# Minibinder design against a Bacteroidaceae NusG-like domain

The target was a NusG-like N-terminal domain-containing protein from Bacteroidaceae.

Target sequence: MEKSKQSNMIANNDMNRWCALYTAPRSERKLMQRLNEAGYAAFCPMQIVFRKWNGKTKEVFTPLFPGFLFVEETADVASFVASQNVALLVDAEGKRLSVCAEKAELAAEFAHLLK

Starting binder: KLSKEELKKLIKEELEEIKKEIEEVQKIIFKLFRKNGGKKNGKIKISDEISDIIADLFGIVLLYALLQE

This is the structural model for those sequences.
Amino acid sequence: MEKSKQSNMIANNDMNRWCALYTAPRSERKLMQRLNEAGYAAFCPMQIVFRKWNGKTKEVFTPLFPGFLFVEETADVASFVASQNVALLVDAEGKRLSVCAEKAELAAEFAHLLK
Amino acid sequence: KLSKEELKKLIKEELEEIKKEIEEVQKIIFKLFRKNGGKKNGKIKISDEISDIIADLFGIVLLYALLQE
Repeated sequence: MEKSKQSNMIANNDMNRWCALYTAPRSERKLMQRLNEAGYAAFCPMQIVFRKWNGKTKEVFTPLFPGFLFVEETADVASFVASQNVALLVDAEGKRLSVCAEKAELAAEFAHLLK
Repeated sequence: KLSKEELKKLIKEELEEIKKEIEEVQKIIFKLFRKNGGKKNGKIKISDEISDIIADLFGIVLLYALLQE
């Protein structure tokens, strides 16, 4: 069985784990600001939307996925968000979603497609 | 060979495809979020299917962000 080989690869990728958070739509920037001010690395994917304002077209940055926010996993991030109107997304066993290992896997898939 | 701009276009197209799945996921999570209100230790349990969709989304967005440098 080659379990230790696979575990070593996962462990190397898990050093930069990210948790998925959900908050009320339109609260993403405030939450990101609070997390950053508290010392957490928080990321809210943004998109550029063109809005018409007084006859002008303006570029506006809005959340790409309303309500979603990602934060780098640390030992105390779950405790911090538990005191907020925020939900940590967990799997069926109650474990946090780790997206770091899938990032490495996805990047390899995209590199393959670029050929 | 793909240029950096061609790669960004392909990633944006993939984001549009996954965006439809995320809209359905967002509806499900929003309903659960209202029910839980953050008072139940602030956790929402999601299915493996939804977890896979979110992981795909995050990976695509991170790749796009890396190309913005």

All structures were computed, and all binding outcomes are predictions from those models, not measurements.

## 1. K19L, I29F, F30G

In the binder's first helix, Lys19 hydrogen-bonded to target Gln47, Ile29 packed against target Tyr22, Phe68 and Leu89, and Phe30 lay on target Tyr22 and Pro25.

The variant's predicted engagement with the target faded, so the starting design remained the template, the best design so far. No reliable pose emerged. Glycine removes the ring and destabilizes helices, while phenylalanine may have crowded position 29.

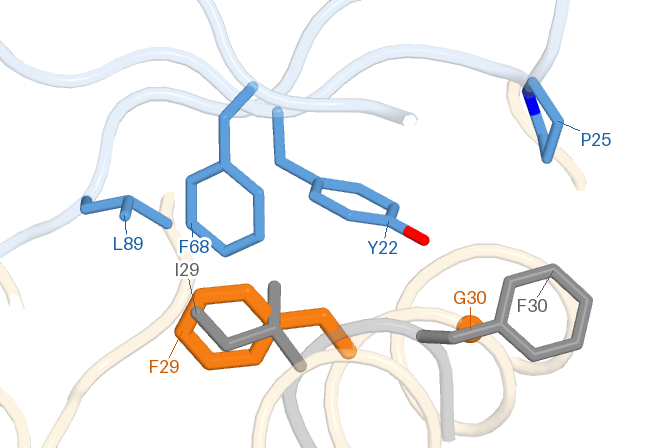
I29F and F30G near target Tyr22, Pro25, Phe68 and Leu89, with old side chains gray, new ones orange and target residues blue. Here and below, any dashes link polar atoms that lie close in one sampled model; the text follows the consensus of the predictions, so the two can differ.

## 2. I29Y, F33A, A55Q

Binder Ile29 touched target Tyr22, Phe68 and Leu89, while Phe33 covered target residues 22–24 and 85–87. Ala55, in the second helix, grazed target Val99 and Glu102.

Introducing these mutations weakened predicted binding. The pose shifted, Ala33 made no lasting contact, and Gln55 packed on target Val99. Binder Tyr29 took over much of Phe33's patch but left target Phe68 and Leu89, apparently a poor exchange.

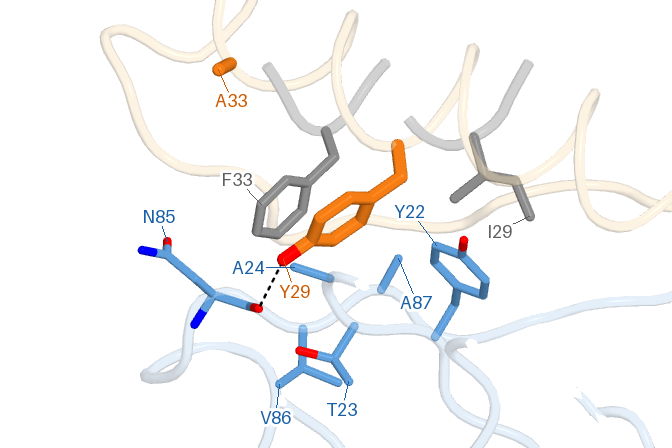
I29Y and F33A near target Tyr22, Ala24 and Ala87, with the old binder overlaid on the new pose.

## 3. G37S, K43M, A55H

Binder Gly37, in a loop, and Ala55 only brushed the target. Lys43, in the binder's strand, rested on target Leu88 and Val90.

The modeled bond was about as strong as the template's, and the mutations were dropped. Met43 kept lysine's partners, suggesting that the hydrocarbon chain mattered more than the charge. His55 packed on target Val99, and Ser37 made no steady contact.

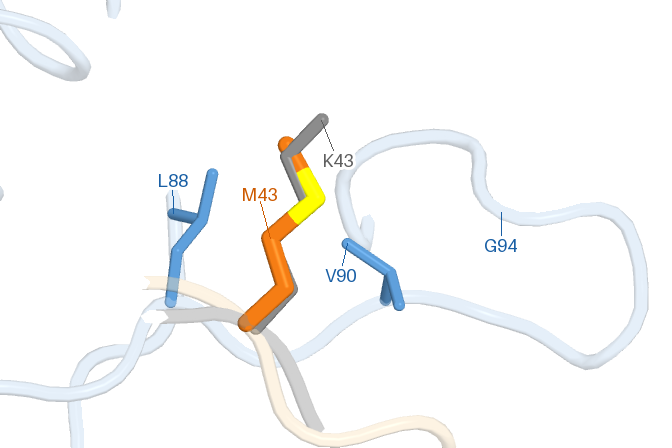
K43M beside target Leu88 and Val90.

## 4. I22V, S51T, L57F

Binder Ile22 and Leu57 met target Phe65 from opposite helices, and Ser51 touched target Leu97.

In the model, this binder appeared to match the template, which was retained. Val22 and Thr51 kept their partners, while Phe57 also reached target Pro45, Leu64 and Phe70. Wider hydrophobic coverage brought no net gain.

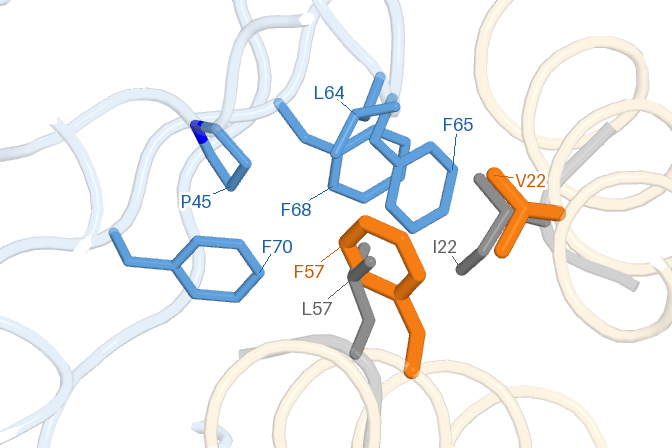
L57F and I22V around target Leu64, Phe65 and Phe70.

## 5. L10I, L62V

Binder Leu10, in the first helix, had no regular target contact. Leu62, in the second, grazed target Phe43.

Predicted engagement intensified, and the variant became the template. Neither new residue touched the target consistently, although target Leu97 traded binder Ile46 and Ser51 for Ile54. The contacts did not explain the gain.

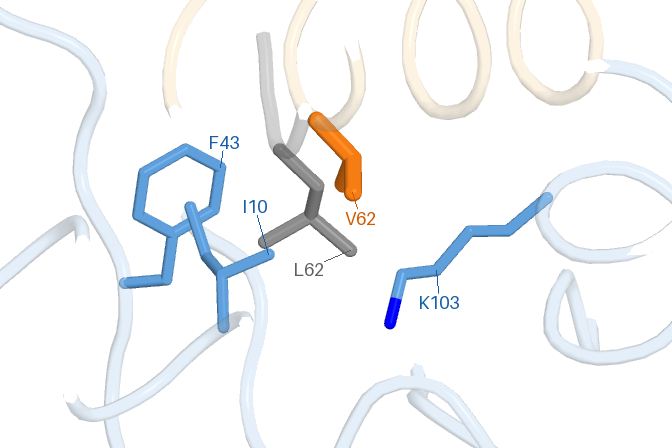
L62V near target Ile10, Phe43 and Lys103.

## 6. L7F, F30L, I54R

Binder Leu7 packed on target Phe110 and Leu114, Phe30 on target Tyr22 and Pro25, and Ile54 on target Phe68, Phe70 and Leu97.

These mutations greatly weakened predicted binding, leaving no dependable pose. Arg54 would have put a long, charged side chain into hydrophobic surroundings, a plausible cause, though the other mutations also altered contacting residues.

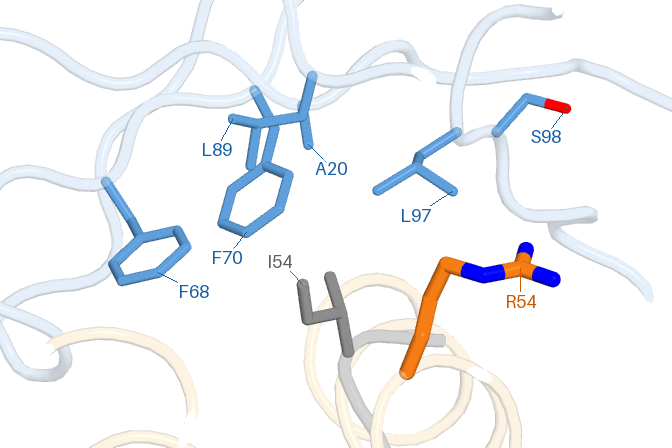
I54R among target Phe68, Phe70 and Leu97.

## 7. K45R, A55S

Binder Lys45, in the strand, lay against target Val90 and Ala92. Ala55 skimmed target Val99.

The computed bond was about as strong as the template's, so neither mutation was kept. Arg45 preserved the packing and added a hydrogen bond to the backbone of target Ala92, while Ser55 stayed peripheral. Exposed hydrogen bonds compete with water, which may explain the lack of gain.

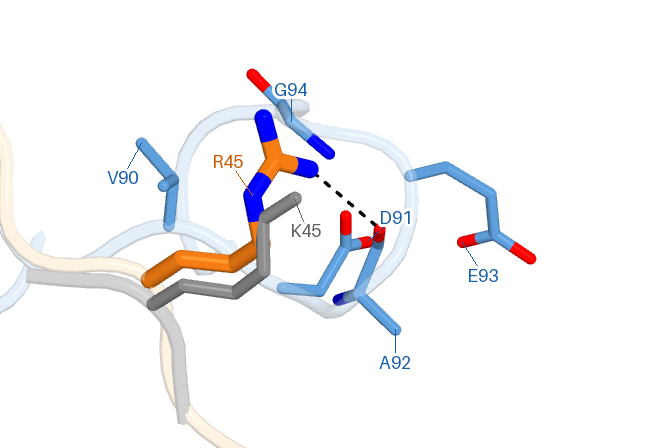
K45R beside target Val90 and Ala92.

## 8. I44M, D48I, E69L

Binder Ile44 packed on target Ala87 and Leu89, and its backbone paired with target Leu88 and Val90. Binder Asp48 grazed target Ala92, and the terminal Glu69 had no steady partner.

The variant was predicted to underperform the template by far, and its placement was uncertain. Methionine lacks the β-branching that favors strands, so it may have loosened the pairing. Replacing two acidic residues with hydrophobic ones could also have contributed.

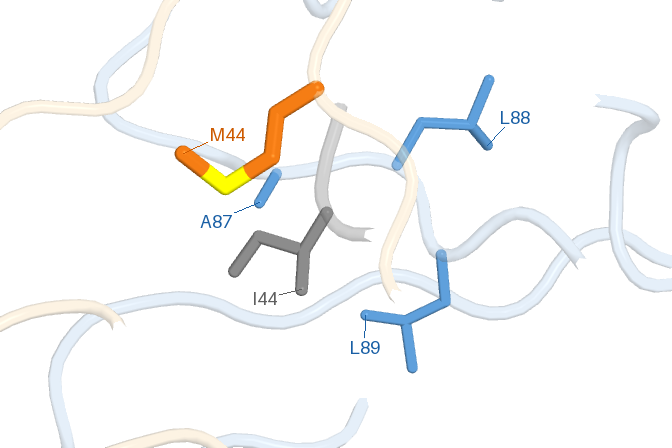
I44M near target Ala87, Leu88 and Leu89, with the variant overlaid on the earlier pose.

## 9. I44V, K45R, L57V

Binder Ile44 and Lys45 ran along the target strand from Ala87 onward, and Leu57 touched target Phe65.

Predicted engagement faded. The new residues kept their partners, and Arg45 again bonded to target Ala92. However, binder Phe30 lost target Pro25, and Phe33 lost target Thr23 and Ala24. Since K45R had appeared harmless, the shorter valines were the likelier cause, perhaps through looser packing.

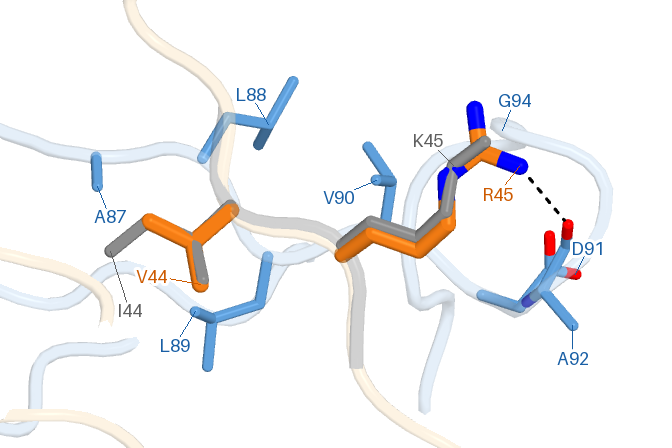
I44V and K45R along target Ala87 to Ala92.

## 10. Q26V, A55Y, E69K

Binder Gln26, in the first helix, packed on target Pro66 and Phe68 and hydrogen-bonded to Pro66's backbone. Binder Ala55 brushed target Val99, and Glu69 had no steady contact.

With these mutations, predicted binding weakened. Val26 kept the packing but lost the hydrogen bond. Binder Tyr55 bonded to the backbone of target Ser98, and Lys69 formed a salt bridge with target Glu109. The pose shifted, separating binder Phe58 from target Trp18 and binder Val61 from target Pro45 and Phe65. These losses probably outweighed the new polar contacts.

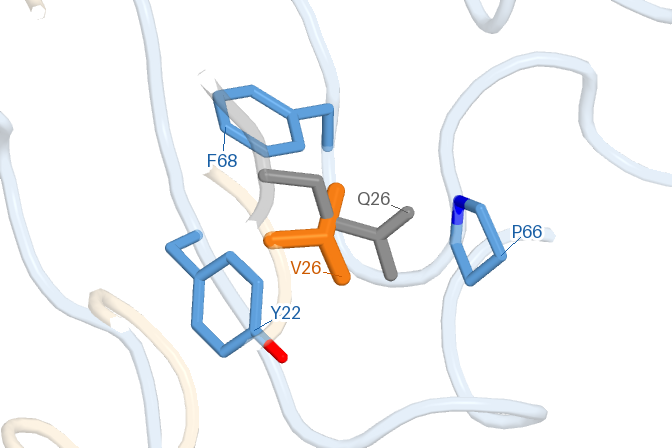
Q26V near target Tyr22, Pro66 and Phe68.

## 11. K19M, K43V, I46V

Binder Lys19 rested on target Leu64, and Lys43 on target Leu88 and Val90. Ile46, just beyond the strand, made a backbone hydrogen bond to target Val90.

The modeled bond with the target was weaker than the template's. Met19 moved to target Phe65, and Val46 gained target Leu97 and a backbone bond to Ala92. Val43 lost target Leu88, which lysine and methionine had both reached, so its shorter length may have mattered.

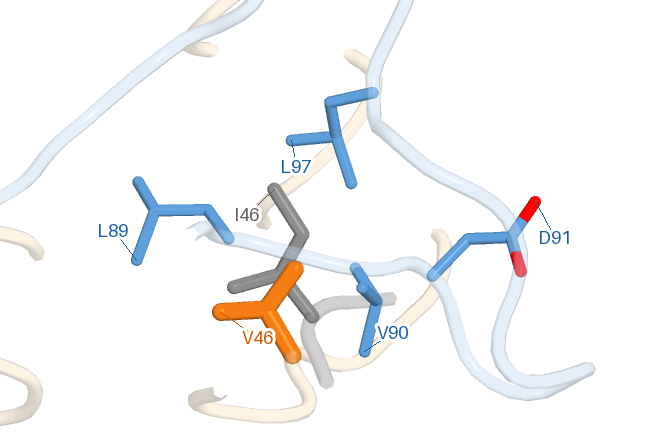
I46V near target Leu89, Val90 and Leu97.

## 12. F30Y, F33Y

Binder Phe30 and Phe33 shared target Tyr22. The former also touched target Pro25, and the latter target Thr23, Ala24 and residues 85–87.

The binder appeared to underperform the template in the prediction. Tyr30 kept its contacts, while Tyr33 hydrogen-bonded to the backbone of target Ala24 but lost Asn85 and Val86. The added hydroxyls may have been costly to accommodate or strip of water.

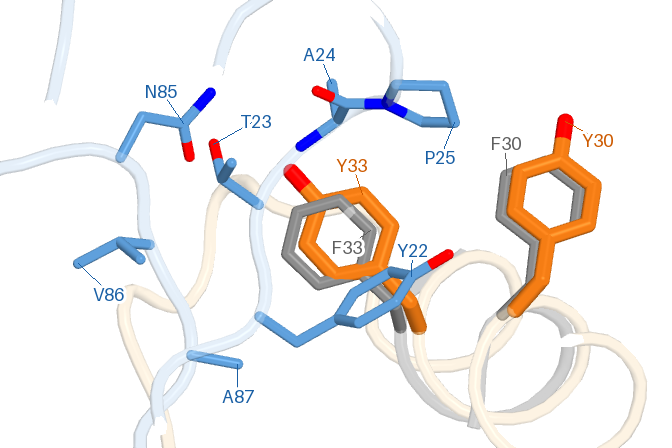
F33Y and F30Y around target Tyr22, Ala24, Pro25 and Val86.

## 13. E14L, Q26Y, I46W

Binder Glu14 had no steady target partner. Gln26 engaged target Pro66 and Phe68, and Ile46's backbone bonded to target Val90.

Predicted engagement faded sharply. Leu14 made no lasting contact, Tyr26 added target Tyr22, and Trp46 packed on target Leu89 while its backbone bond moved to Ala92. The bulky rings seemed to displace neighbors: binder Ile29 lost target Leu89, and Phe30 lost target Tyr22 and Pro25.

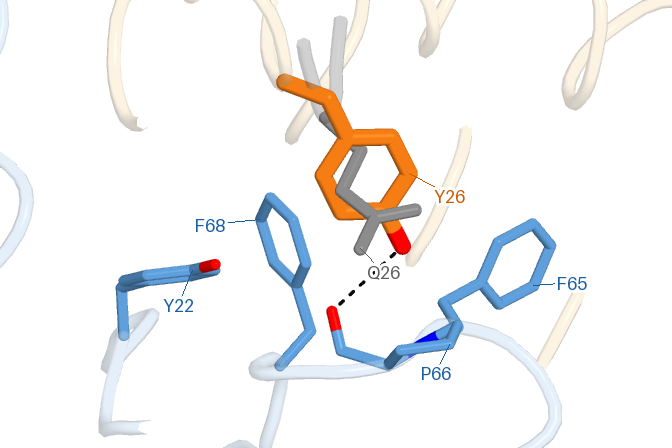
Q26Y near target Tyr22, Pro66 and Phe68.

## 14. G42A, I46R, L63K

Binder Gly42 and Ile46 flanked the strand, making backbone bonds to target Leu88 and Val90, respectively. Leu63, in the second helix, had no consistent contact.

These mutations severely weakened predicted binding, and the complex could not be modeled reliably. Alanine may have restricted a backbone conformation available to glycine, and Arg46 would have brought charge near target Leu89 and Leu97.

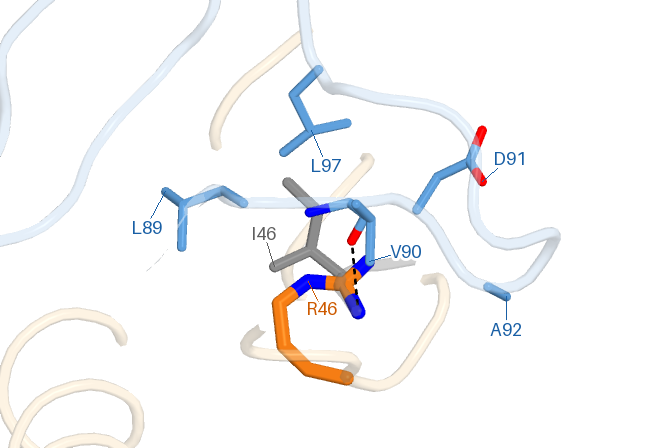
I46R near target Leu89, Val90 and Leu97.

## 15. K45R, F58I, A65H

Binder Lys45 touched target Val90 and Ala92. In the second helix, Phe58 packed on target Trp18, Phe70 and Val99, while Ala65 lacked a steady partner.

The predicted bond was stronger than the template's, and all three mutations were carried forward. In a shifted pose, Ile58 kept the old contacts and added target Cys19, Ala20 and Leu97. His65 reached target Phe43, and Arg45 bonded to target Ala92's backbone. The smaller residue at 58 may have let the helix seat more closely, although its effect was not isolated.

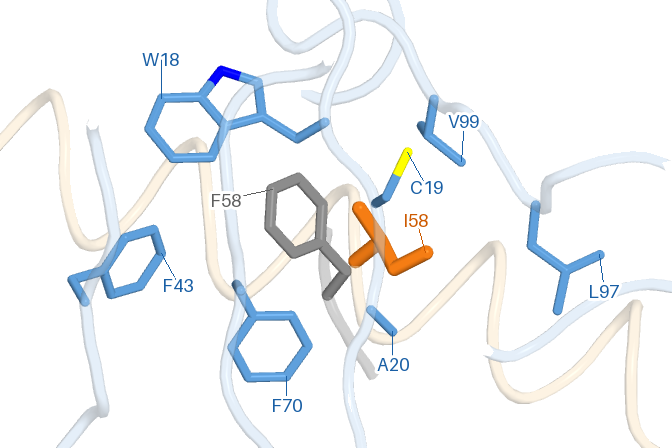
F58I among target Trp18, Ala20, Phe70 and Leu97.

## 16. L7K, I54Y, A55I

Binder Leu7 now touched target Glu105, Ile54 packed on target Phe68 and Leu97, and Ala55 grazed target Val99.

The variant was predicted to fall far short of the template and had no trustworthy pose. Tyrosine, like arginine earlier, may have been too large for position 54, though Lys7 and Ile55 could have shared responsibility.

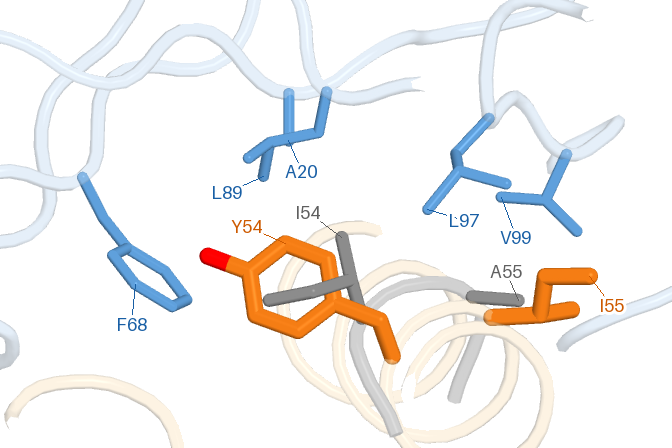
I54Y and A55I near target Phe68, Leu97 and Val99.

## 17. I29V, I54V, L66M

Binder Ile29 touched target Tyr22, Phe68 and Leu89, and Ile54 touched target Phe68 and Leu97. Leu66, late in the second helix, brushed target Ala101.

Predicted engagement intensified, making this the new template. Val29 retained only target Tyr22 and Val54 only target Leu97, while Met66 packed on target Met15. Binder Ile22 gained target Phe68, and Glu14 formed a salt bridge with target Lys103. Trimming the isoleucines may have eased crowding, consistent with the losses in variants carrying larger residues there.

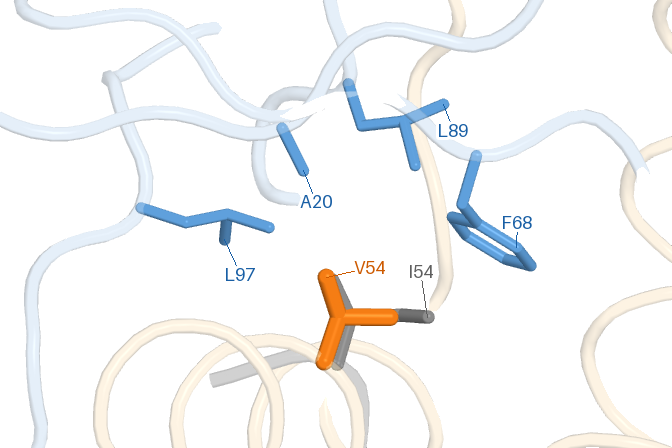
I54V near target Phe68, Leu89 and Leu97.

## 18. I22F, G59E

Binder Ile22 packed on target Phe65 and Phe68. Gly59, in the second helix, lightly touched target Met15, Val99 and Lys103.

Introducing these mutations weakened predicted binding. Phe22 kept its partners, and Glu59 pressed against target Val99 and Leu106. Binder Leu7 lost target Leu106, and the salt bridge from binder Glu14 disappeared. A charged side chain may have fit poorly in the space glycine left, though Phe22's bulk could also have mattered.

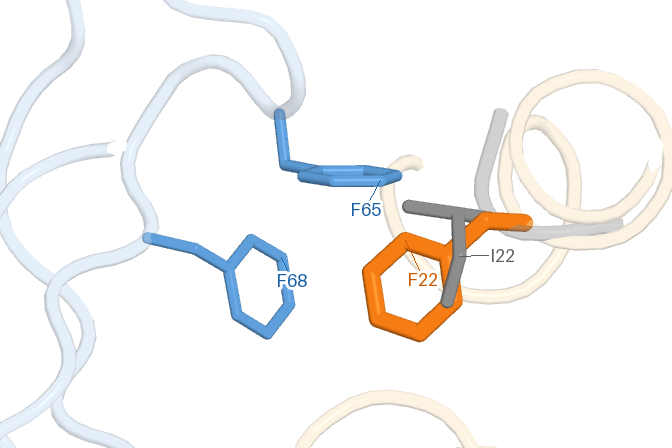
I22F beside target Phe65 and Phe68.

## Final design and target preferences

The best design came from trial 17 and carried L10I, I29V, K45R, I54V, F58I, L62V, A65H and L66M. It was predicted to bind far better than the starting design, with a confidently modeled interface.

Final binder: KLSKEELKKIIKEELEEIKKEIEEVQKIVFKLFRKNGGKKNGKIRISDEISDIVADLIGIVVLYHMLQE

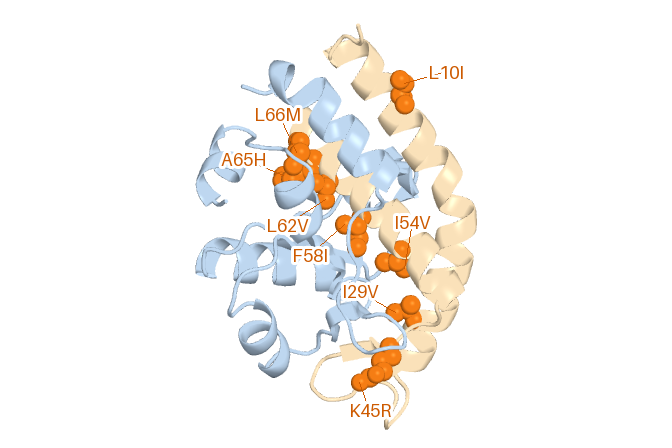
The final complex, with the target pale blue, the binder pale orange and side chains differing from the start as orange spheres.

The predictions favored binder residues 42–46 pairing with the target's backbone from Leu88 to Ala92, with glycine at 42, a long side chain at 43 and isoleucine at 44 and 46. In the first helix, they favored phenylalanine at 30 and 33 around target Tyr22, and glutamine at 26 for combined packing and hydrogen bonding.

Compact aliphatic residues at binder positions 22, 29, 54 and 58 suited the hydrophobic face spanning target Trp18, Tyr22, Phe65, Phe68, Phe70 and Leu97. Binder Leu57 and Val61 covered target Phe65 and Phe70, while Leu63, His65 and Met66 extended the interface toward target Met15 and Phe43. Binder Glu14 and Asp56 complemented target Lys103.

Because mutations came in groups, individual preferences remain inferences. The predictions argued against large residues at binder positions 29, 46 and 54, charges in hydrophobic sites, and new peripheral contacts gained at the expense of central packing.